# Designing a minibinder for a Halomonas DUF2513 protein

The target is a DUF2513 domain-containing protein from Halomonas, possibly a single domain of it: MPRDNIADFNLCAGLIFSQTLAAFPNEIFLDKKAICEVLLNKELQEHKQDAYGQLYLDDSEHEEALKFVNGTGRWLVDEGYLRSRSQFHEPGAVTLTQNGFYILGTEALTSRGERLGRKLSENVEAGMWDAVREVTSDVLLAGIKLGWQELIKAPGSTS

The starting binder has 90 residues: SLATRLISILASSPSARKEAEKAIKIIEKHGDDIDEYDQYLQQYLADMNVKPDELIAIVKEAIEEGDFDLLEDFLDDLDFFIEQEIRKAQ

The site spans target Glu27 to Lys32, a stretch from His47 to Leu55, Asn70, and a loop from Arg85 to Ala93. The binder meets it mainly with helices 3, 4 and 5. Every structure and outcome here is a computer prediction, with nothing measured in a laboratory.

Each round changes the best binder so far, called the template, and is compared with it. Changes carry forward only where stated.

## Helix 5 and its neighbours

Round 1. Which better describes the variant with p.Asp77Glu and p.Phe81Tyr in helix 5: a stronger predicted binder than the template, or a weaker one?

Result: Neither; predicted binding is equivalent. Both positions still rest on target Phe29. The longer Glu77 also reaches target Ser86 and hydrogen-bonds to the backbone of target Ala93, but contacts with target Gly53, Leu55 and Glu90 are lost elsewhere, perhaps cancelling the gain.

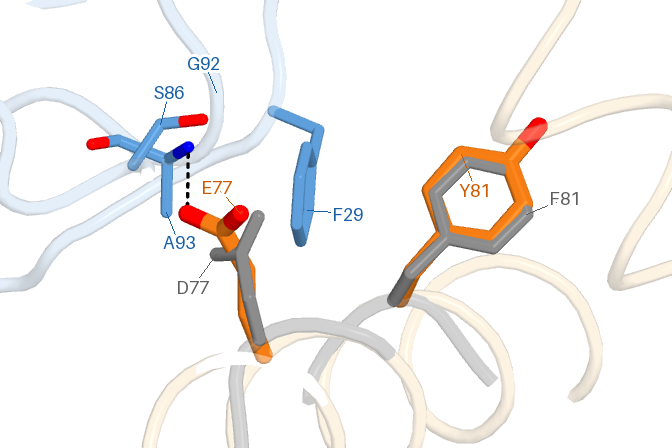
Changes p.Asp77Glu and p.Phe81Tyr near target Phe29, Ser86 and Ala93, with old side chains gray, new ones orange and target residues blue. Dashes in these pictures mark polar contacts in a single prediction; the text follows the consensus of the predictions, so the two can differ.

Round 2. True or false: p.Asn49Glu with p.Lys51Ile, in the loop after helix 3, weakens predicted binding.

Result: True, and greatly. The variant has no reliable placement on the target. Binder Asn49 only grazed target Lys67, Asn70 and Glu90, and binder Lys51 only brushed target Gln54, so these contacts do not explain the size of the loss.

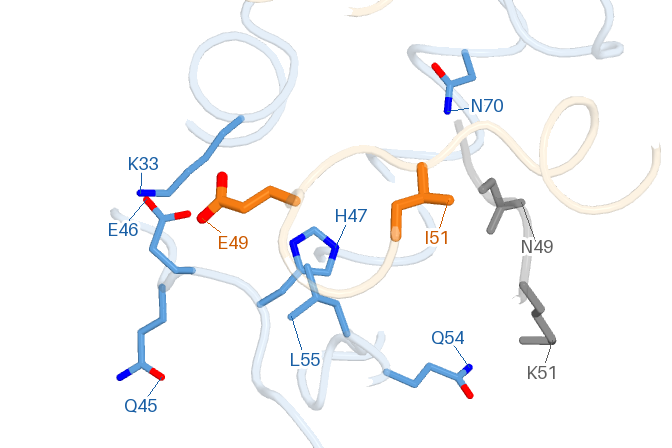
Changes p.Asn49Glu and p.Lys51Ile, overlaid on the template's pose near target Gln54 and Asn70.

Round 3. Could p.Gln42Phe in helix 3 and p.Asp77His in helix 5 cost the binder some of its predicted grip?

Result: Yes, the modelled grip loosens, and the pose becomes uncertain. Binder Gln42 lay against target Gly53 and Leu55, and binder Asp77 against target Phe29. Either new ring might fit poorly where a smaller polar group sat.

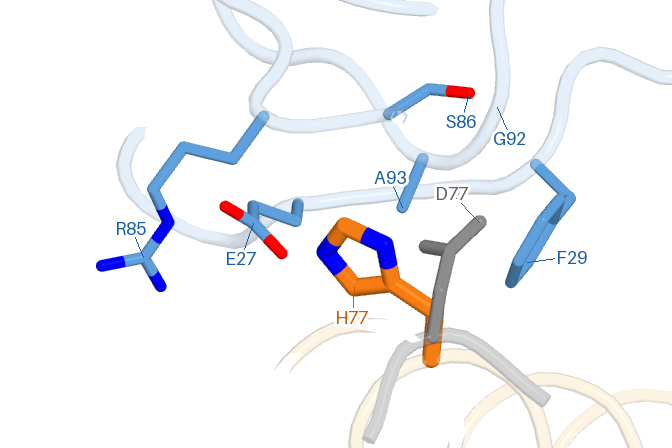
Change p.Asp77His among target Phe29, Arg85 and Ala93.

## Around helix 3

Round 4. May I ask whether p.Asp47Gln, in helix 3, reduces the binder's predicted hold?

Result: No, the predicted hold is about the same. Binder Asp47 formed a salt bridge with target Lys32 and backbone hydrogen bonds to target Lys32 and Asn70. Neutral Gln47 trades the bridge for a hydrogen bond and keeps the backbone bond to that lysine, suggesting the negative charge is dispensable.

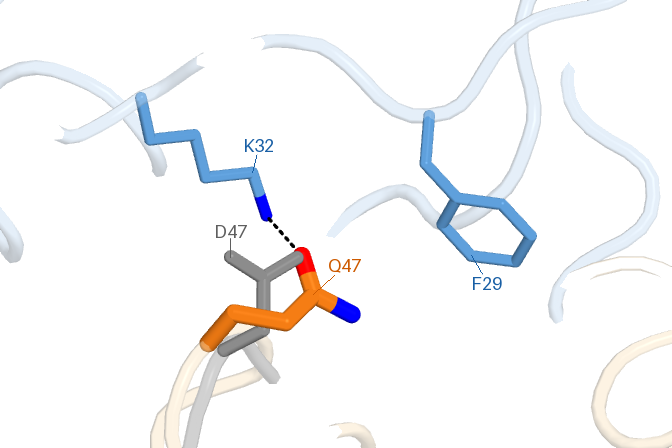
Change p.Asp47Gln beside target Phe29 and Lys32.

Round 5. Are p.Asp47Ser and p.Met48Glu, both in helix 3, predicted to strengthen or weaken binding?

Result: Predicted to weaken it, with no dependable pose. Serine has little reach toward target Lys32. Binder Met48 nestled among target Phe88, Glu90, Pro91 and Gly92, where glutamate would put a charge beside nonpolar groups and another acid. That is a plausible cause, though neither change is tested alone.

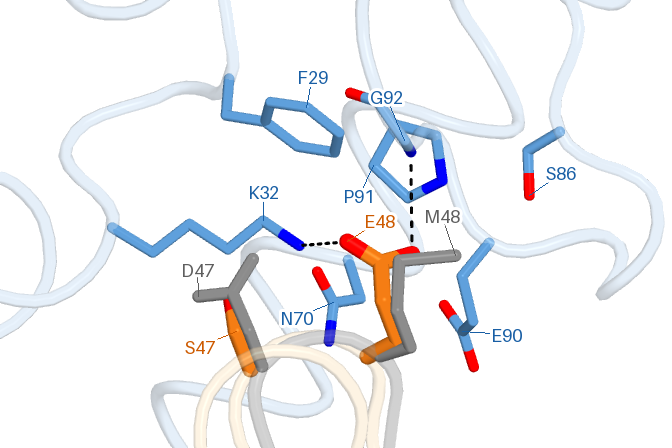
Changes p.Asp47Ser and p.Met48Glu near target Lys32, Glu90 and Pro91.

Round 6. Is the p.Pro52Gln variant, changed in helix 4, a stronger or a weaker predicted binder than the template?

Result: A stronger predicted binder, and it becomes the template. Binder Pro52 simply leaned on target Gln54. Gln52 keeps that contact, hydrogen-bonds to the backbone of target Tyr52, and bonds through its own backbone to target Gln54. Unlike proline, glutamine has both a polar side chain and a backbone NH to offer. These gains apparently outweigh losing binder Asp47's backbone bond to target Asn70.

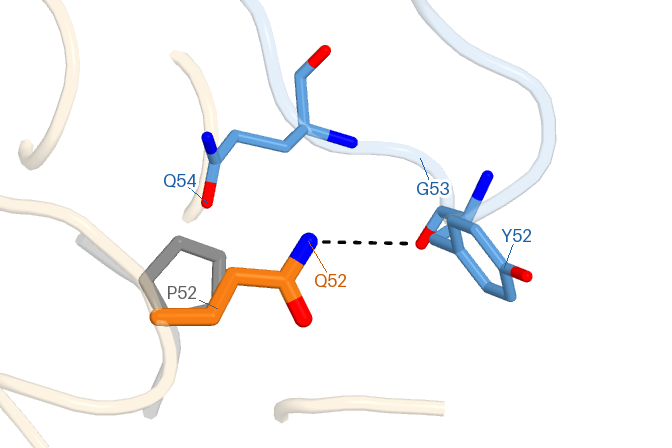
Change p.Pro52Gln beside target Tyr52, Gly53 and Gln54.

Round 7. True or false: p.Asp67Asn, in the loop before helix 5, makes a weaker predicted binder.

Result: False; predicted binding barely shifts. Neither residue keeps steady contact with the target, so removing this charge seems to matter little.

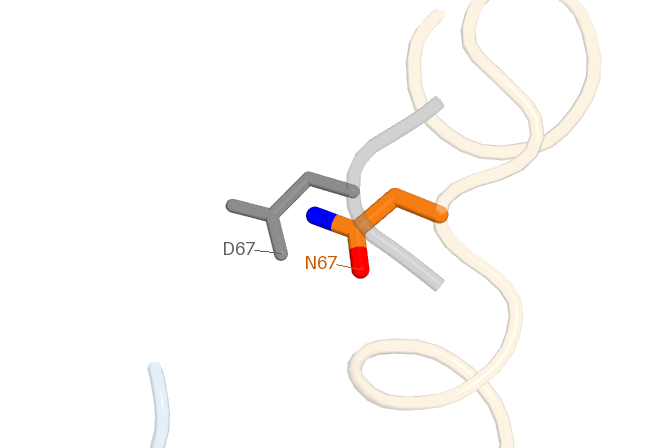
Change p.Asp67Asn, with no target residue close enough to draw.

Round 8. Could p.Glu28Lys in helix 2 and p.Asp47Tyr in helix 3 loosen the predicted grip?

Result: No, the modelled grip tightens, and both changes enter the template. Binder Tyr47 gives up the salt bridge but lies against target Phe29 and Lys32, keeps the backbone bond to that lysine, and hydrogen-bonds to the backbone of target Leu30. Binder Tyr44 loses touch with target Phe88. A ring tipped with a hydroxyl appears to suit this mixed surface. Binder position 28 makes no lasting contact, though its charge reversal could still contribute.

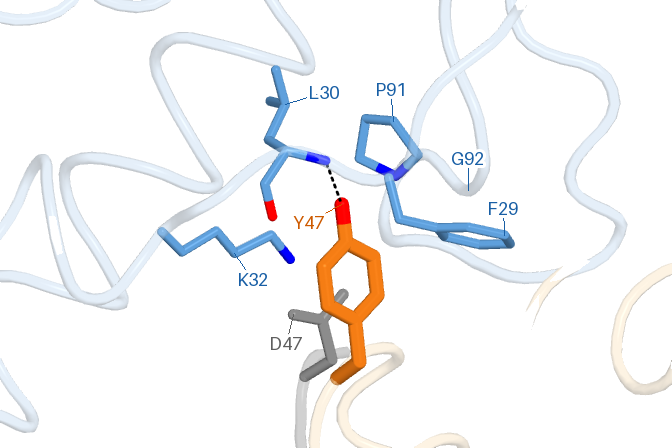
Change p.Asp47Tyr near target Phe29, Leu30 and Lys32.

Round 9. Do p.Tyr47Glu in helix 3 and p.Gln84Tyr in helix 5 reduce the predicted hold?

Result: Yes, the predicted hold is reduced. Binder Glu47 makes only backbone bonds, to target Lys32 and Asn70, losing the ring's packing and the bond to target Leu30. Binder Tyr84 still touches target Ile28 and Phe29 but lacks glutamine's hydrogen bond to the latter's backbone. Either loss could matter, and binder Gln52's bond to target Tyr52 also disappears.

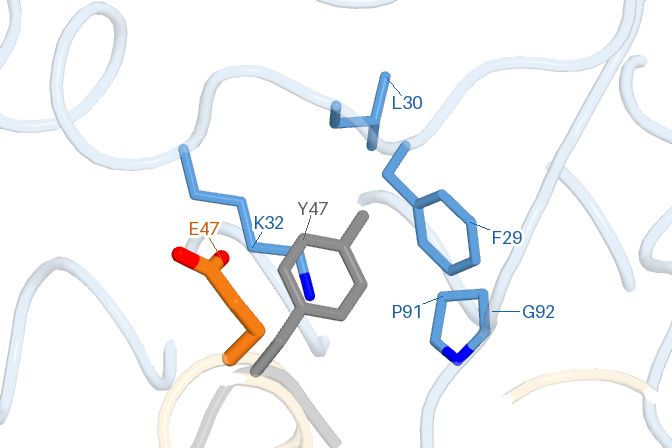
Change p.Tyr47Glu near target Phe29, Leu30 and Lys32.

Round 10. Is p.Ala46Thr, in helix 3, predicted to strengthen or weaken binding?

Result: Neither; predicted binding stays about the same. The slightly larger threonine touches target His47 where alanine touched target Leu55, and binder Tyr47 picks up target Gly92. This looks like an even exchange.

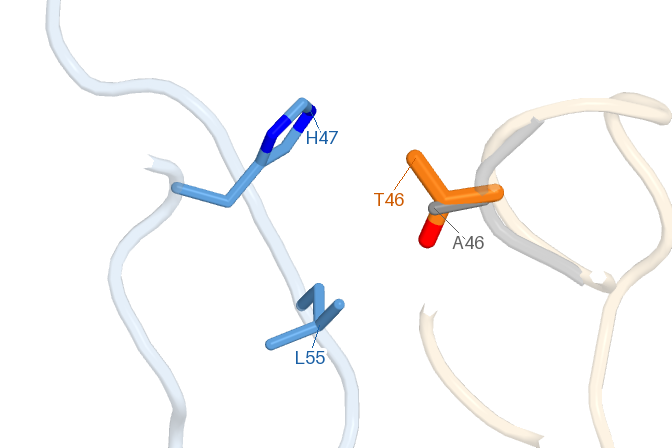
Change p.Ala46Thr beside target His47 and Leu55.

## Facing target Phe29, Gly53 and Phe88

Round 11. With p.Asp73Ser and p.Phe81Arg in helix 5, is the variant a stronger or a weaker predicted binder?

Result: A much weaker predicted binder, without a trustworthy pose. Binder Asp73 only skimmed target Gln87, whereas binder Phe81 sat against target Phe29. Since tyrosine was tolerated at 81 in round 1, swapping the ring for a charge is the likelier cause, though the serine may share responsibility.

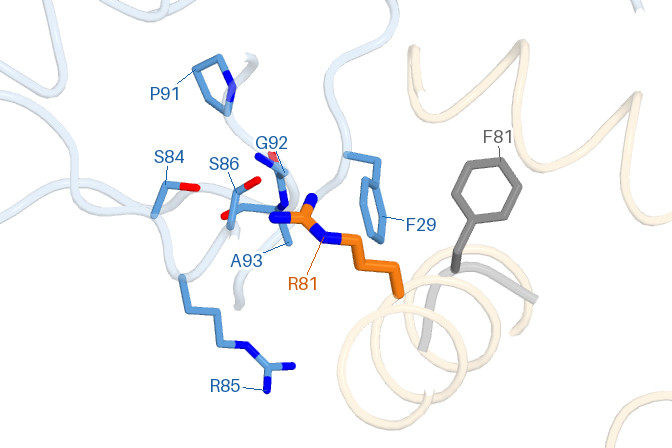
Change p.Phe81Arg, overlaid on the template's pose near target Phe29 and Arg85.

Round 12. True or false: p.Gln42Lys, in helix 3, weakens predicted binding.

Result: False; predicted binding hardly moves. Lysine, also flexible and polar, preserves the contacts with target Gly53 and Leu55 and adds a hydrogen bond to target Gln49. Binder Gln52 switches its bond from the backbone of target Tyr52 to that of Gly53, and the rearrangement brings no net benefit.

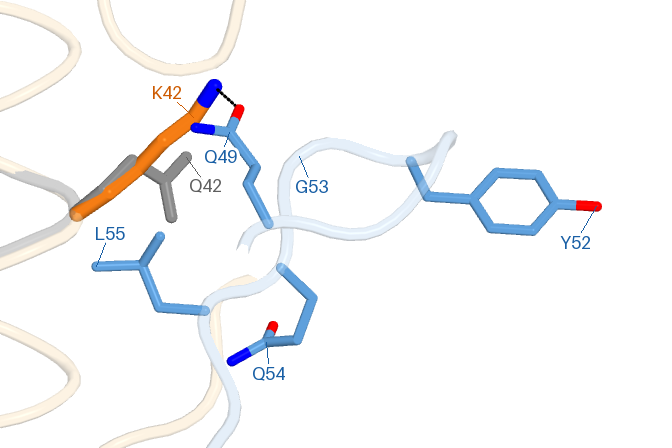
Change p.Gln42Lys near target Gln49, Gly53 and Leu55.

Round 13. Could p.Asp67Asn, in the loop before helix 5, and p.Phe74Ile, within that helix, cost some predicted grip?

Result: No, the modelled grip tightens, and both are kept. Binder Phe74 touched target Phe88; Ile74 touches target Gln87 as well, and binder Tyr44 regains target Phe88. Binder Asn67 remains out of contact and was neutral alone on an earlier template. That points to the isoleucine, whose smaller hydrophobic side chain may let the target's ring settle better.

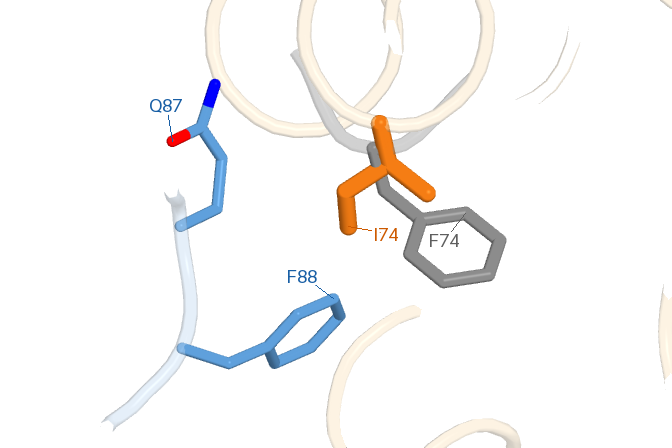
Change p.Phe74Ile beside target Gln87 and Phe88.

Round 14. Is the predicted hold reduced by combining p.Gln42Asn in helix 3, p.Val50Ile in the following loop, and p.Ile74Met and p.Phe80Leu in helix 5?

Result: No, the predicted hold becomes firmer, and this variant is the new template. Binder Ile50 and Met74 maintain hydrophobic contact with target Phe88, although Met74 leaves target Gln87. Binder Asn42 keeps target Gly53 but loses Leu55, while binder Leu80 keeps target Glu27 and Phe29 but loses Ala93.

Elsewhere, binder Lys51, Leu70 and Asp76 gain contacts with target Gln54, Phe88 and Arg85 respectively, while binder Tyr44 and Asp73 give up some packing. The interface may be seating better overall, but no single change can be credited.

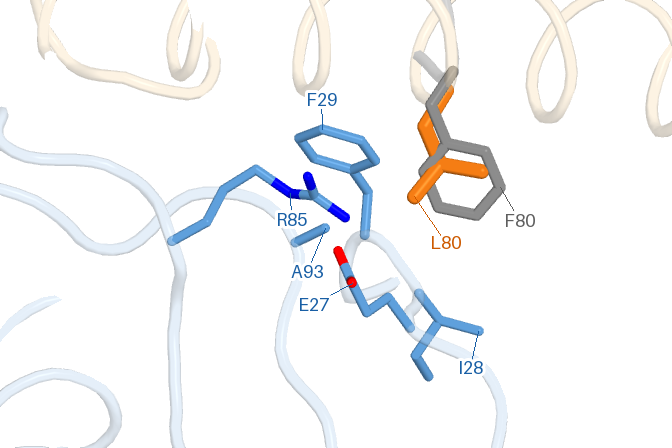
Change p.Phe80Leu near target Glu27, Phe29 and Arg85.

## Across helices 3, 4 and 5

Round 15. Are p.Ala46Leu and p.Tyr47Arg in helix 3, p.Gln52His in helix 4 and p.Leu80Pro in helix 5 together predicted to strengthen or weaken binding?

Result: Predicted to weaken it sharply, leaving no convincing pose. Leucine may crowd target Leu55, and arginine replaces a ring with a positive charge beside target Lys32. Histidine may not reproduce glutamine's bond to target Tyr52, and proline could distort the helix facing target Phe29. These possibilities cannot be separated.

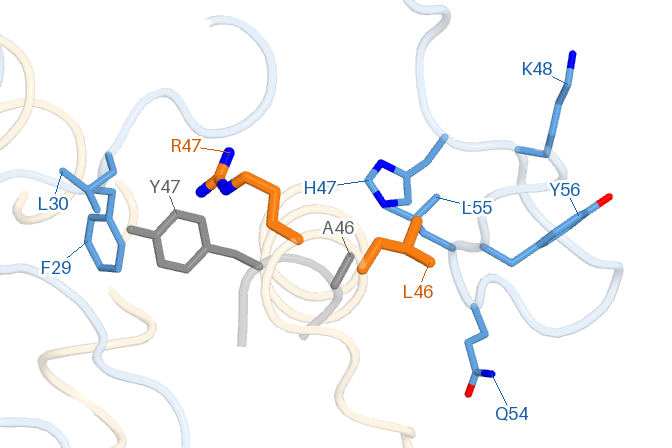
Changes p.Ala46Leu and p.Tyr47Arg, overlaid on the template's pose near target Phe29, His47 and Leu55.

Round 16. Which describes p.Ile50Met, in the loop after helix 3: stronger predicted binding, or weaker?

Result: Neither; the two are predicted to bind alike. Both hydrophobic side chains meet target Phe88, so exact shape seems unimportant here. Binder Ala46 gains target His47 as binder Lys51 loses target Gln54.

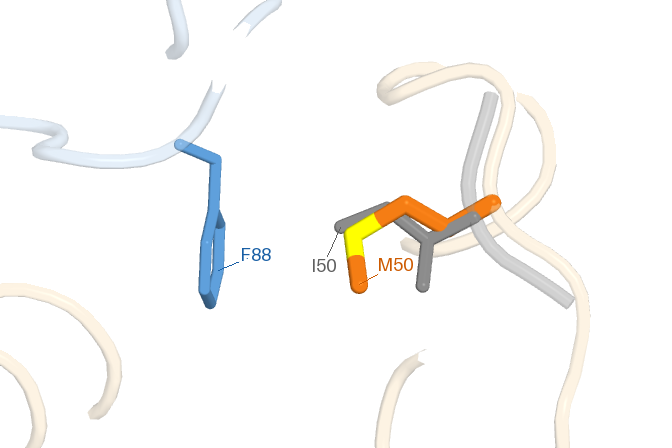
Change p.Ile50Met beside target Phe88.

Round 17. True or false: p.Tyr47Asp in helix 3 with p.Gln52Pro in helix 4 makes a weaker predicted binder.

Result: True, predicted binding weakens. Both restore starting residues. Binder Asp47 recovers its salt bridge to target Lys32 but loses the tyrosine's contacts with target Phe29, Leu30 and Gly92. Binder Pro52 forfeits the hydrogen bonds to target Tyr52 and Gln54. Even an added bridge from binder Asp77 to target Arg85 does not compensate, consistent with rounds 6 and 8.

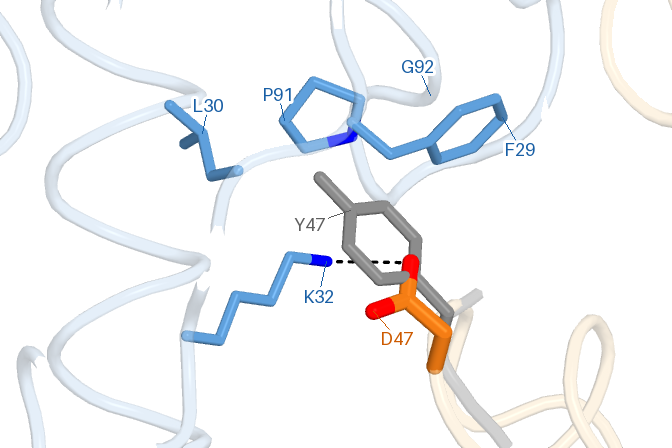
Change p.Tyr47Asp near target Phe29, Leu30 and Lys32.

Round 18. Could p.Leu80Arg and p.Gln84Glu, both in helix 5, cost the binder some predicted grip?

Result: Yes, the modelled grip loosens greatly. Binder Arg80 still touches target Glu27 and Phe29 and forms a salt bridge with the glutamate, but it also approaches the like-charged target Arg85. Binder Glu84 loses steady contact, probably because a carboxylate cannot donate a hydrogen bond to target Phe29's backbone as glutamine can. Binder Tyr44, Leu70 and Asp76 lose packing too.

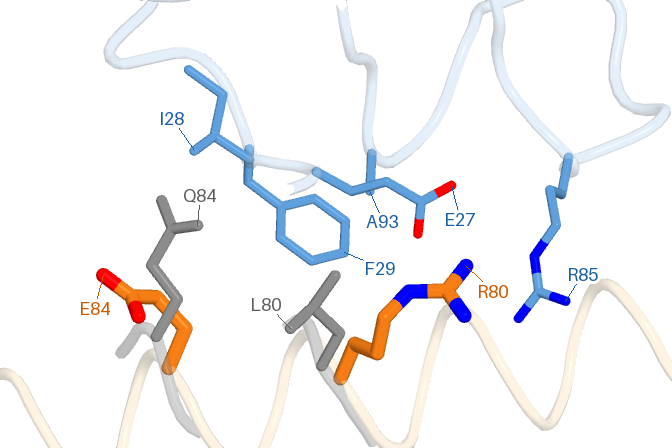
Changes p.Leu80Arg and p.Gln84Glu near target Glu27, Phe29 and Arg85.

## What the target wants from a binder

The best design comes from round 14. It has a confidently modelled interface and is predicted to bind far better than the starting binder.

Its sequence is: SLATRLISILASSPSARKEAEKAIKIIKKHGDDIDEYDQYLNQYLAYMNIKQDELIAIVKEAIEEGNFDLLEDMLDDLDLFIEQEIRKAQ

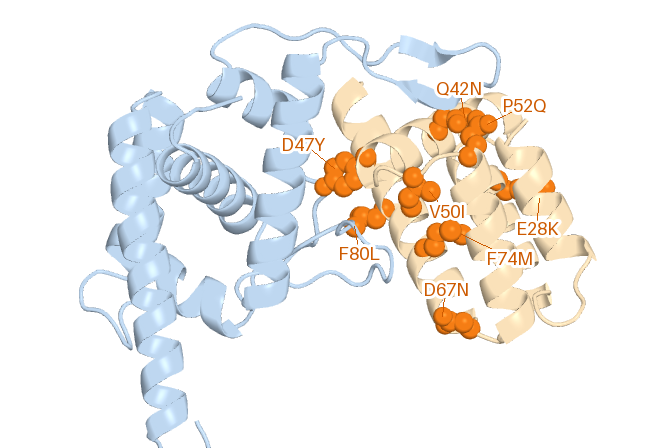
The whole complex, with the target pale blue, the binder pale orange and side chains that differ from the start as orange spheres.

The predictions favor enclosing two target rings. Around target Phe29, they favor binder Tyr44, Tyr47, Leu80 and an aromatic residue at 81. Around target Phe88, they favor hydrophobic side chains at binder positions 48, 50, 58, 70 and 74, with isoleucine or methionine at 50 and those same residues in preference to phenylalanine at 74.

They also favor hydrogen bonds to the target's backbone: binder Tyr47 to target Leu30, binder Gln52 to target Tyr52, binder Asp77 to target Ala93, and binder Gln84 to target Phe29. Binder position 42 accepts several polar residues, and 46 accepts alanine or threonine.

The predictions argue against proline at binder position 52. More tentatively, because those changes came in groups, they argue against charges at binder positions 47, 48, 80, 81 and 84, proline within helix 5, and the pairing of binder Glu49 with Ile51. A salt bridge here appears to be a poor trade for ring packing or a hydrogen bond to the target's backbone.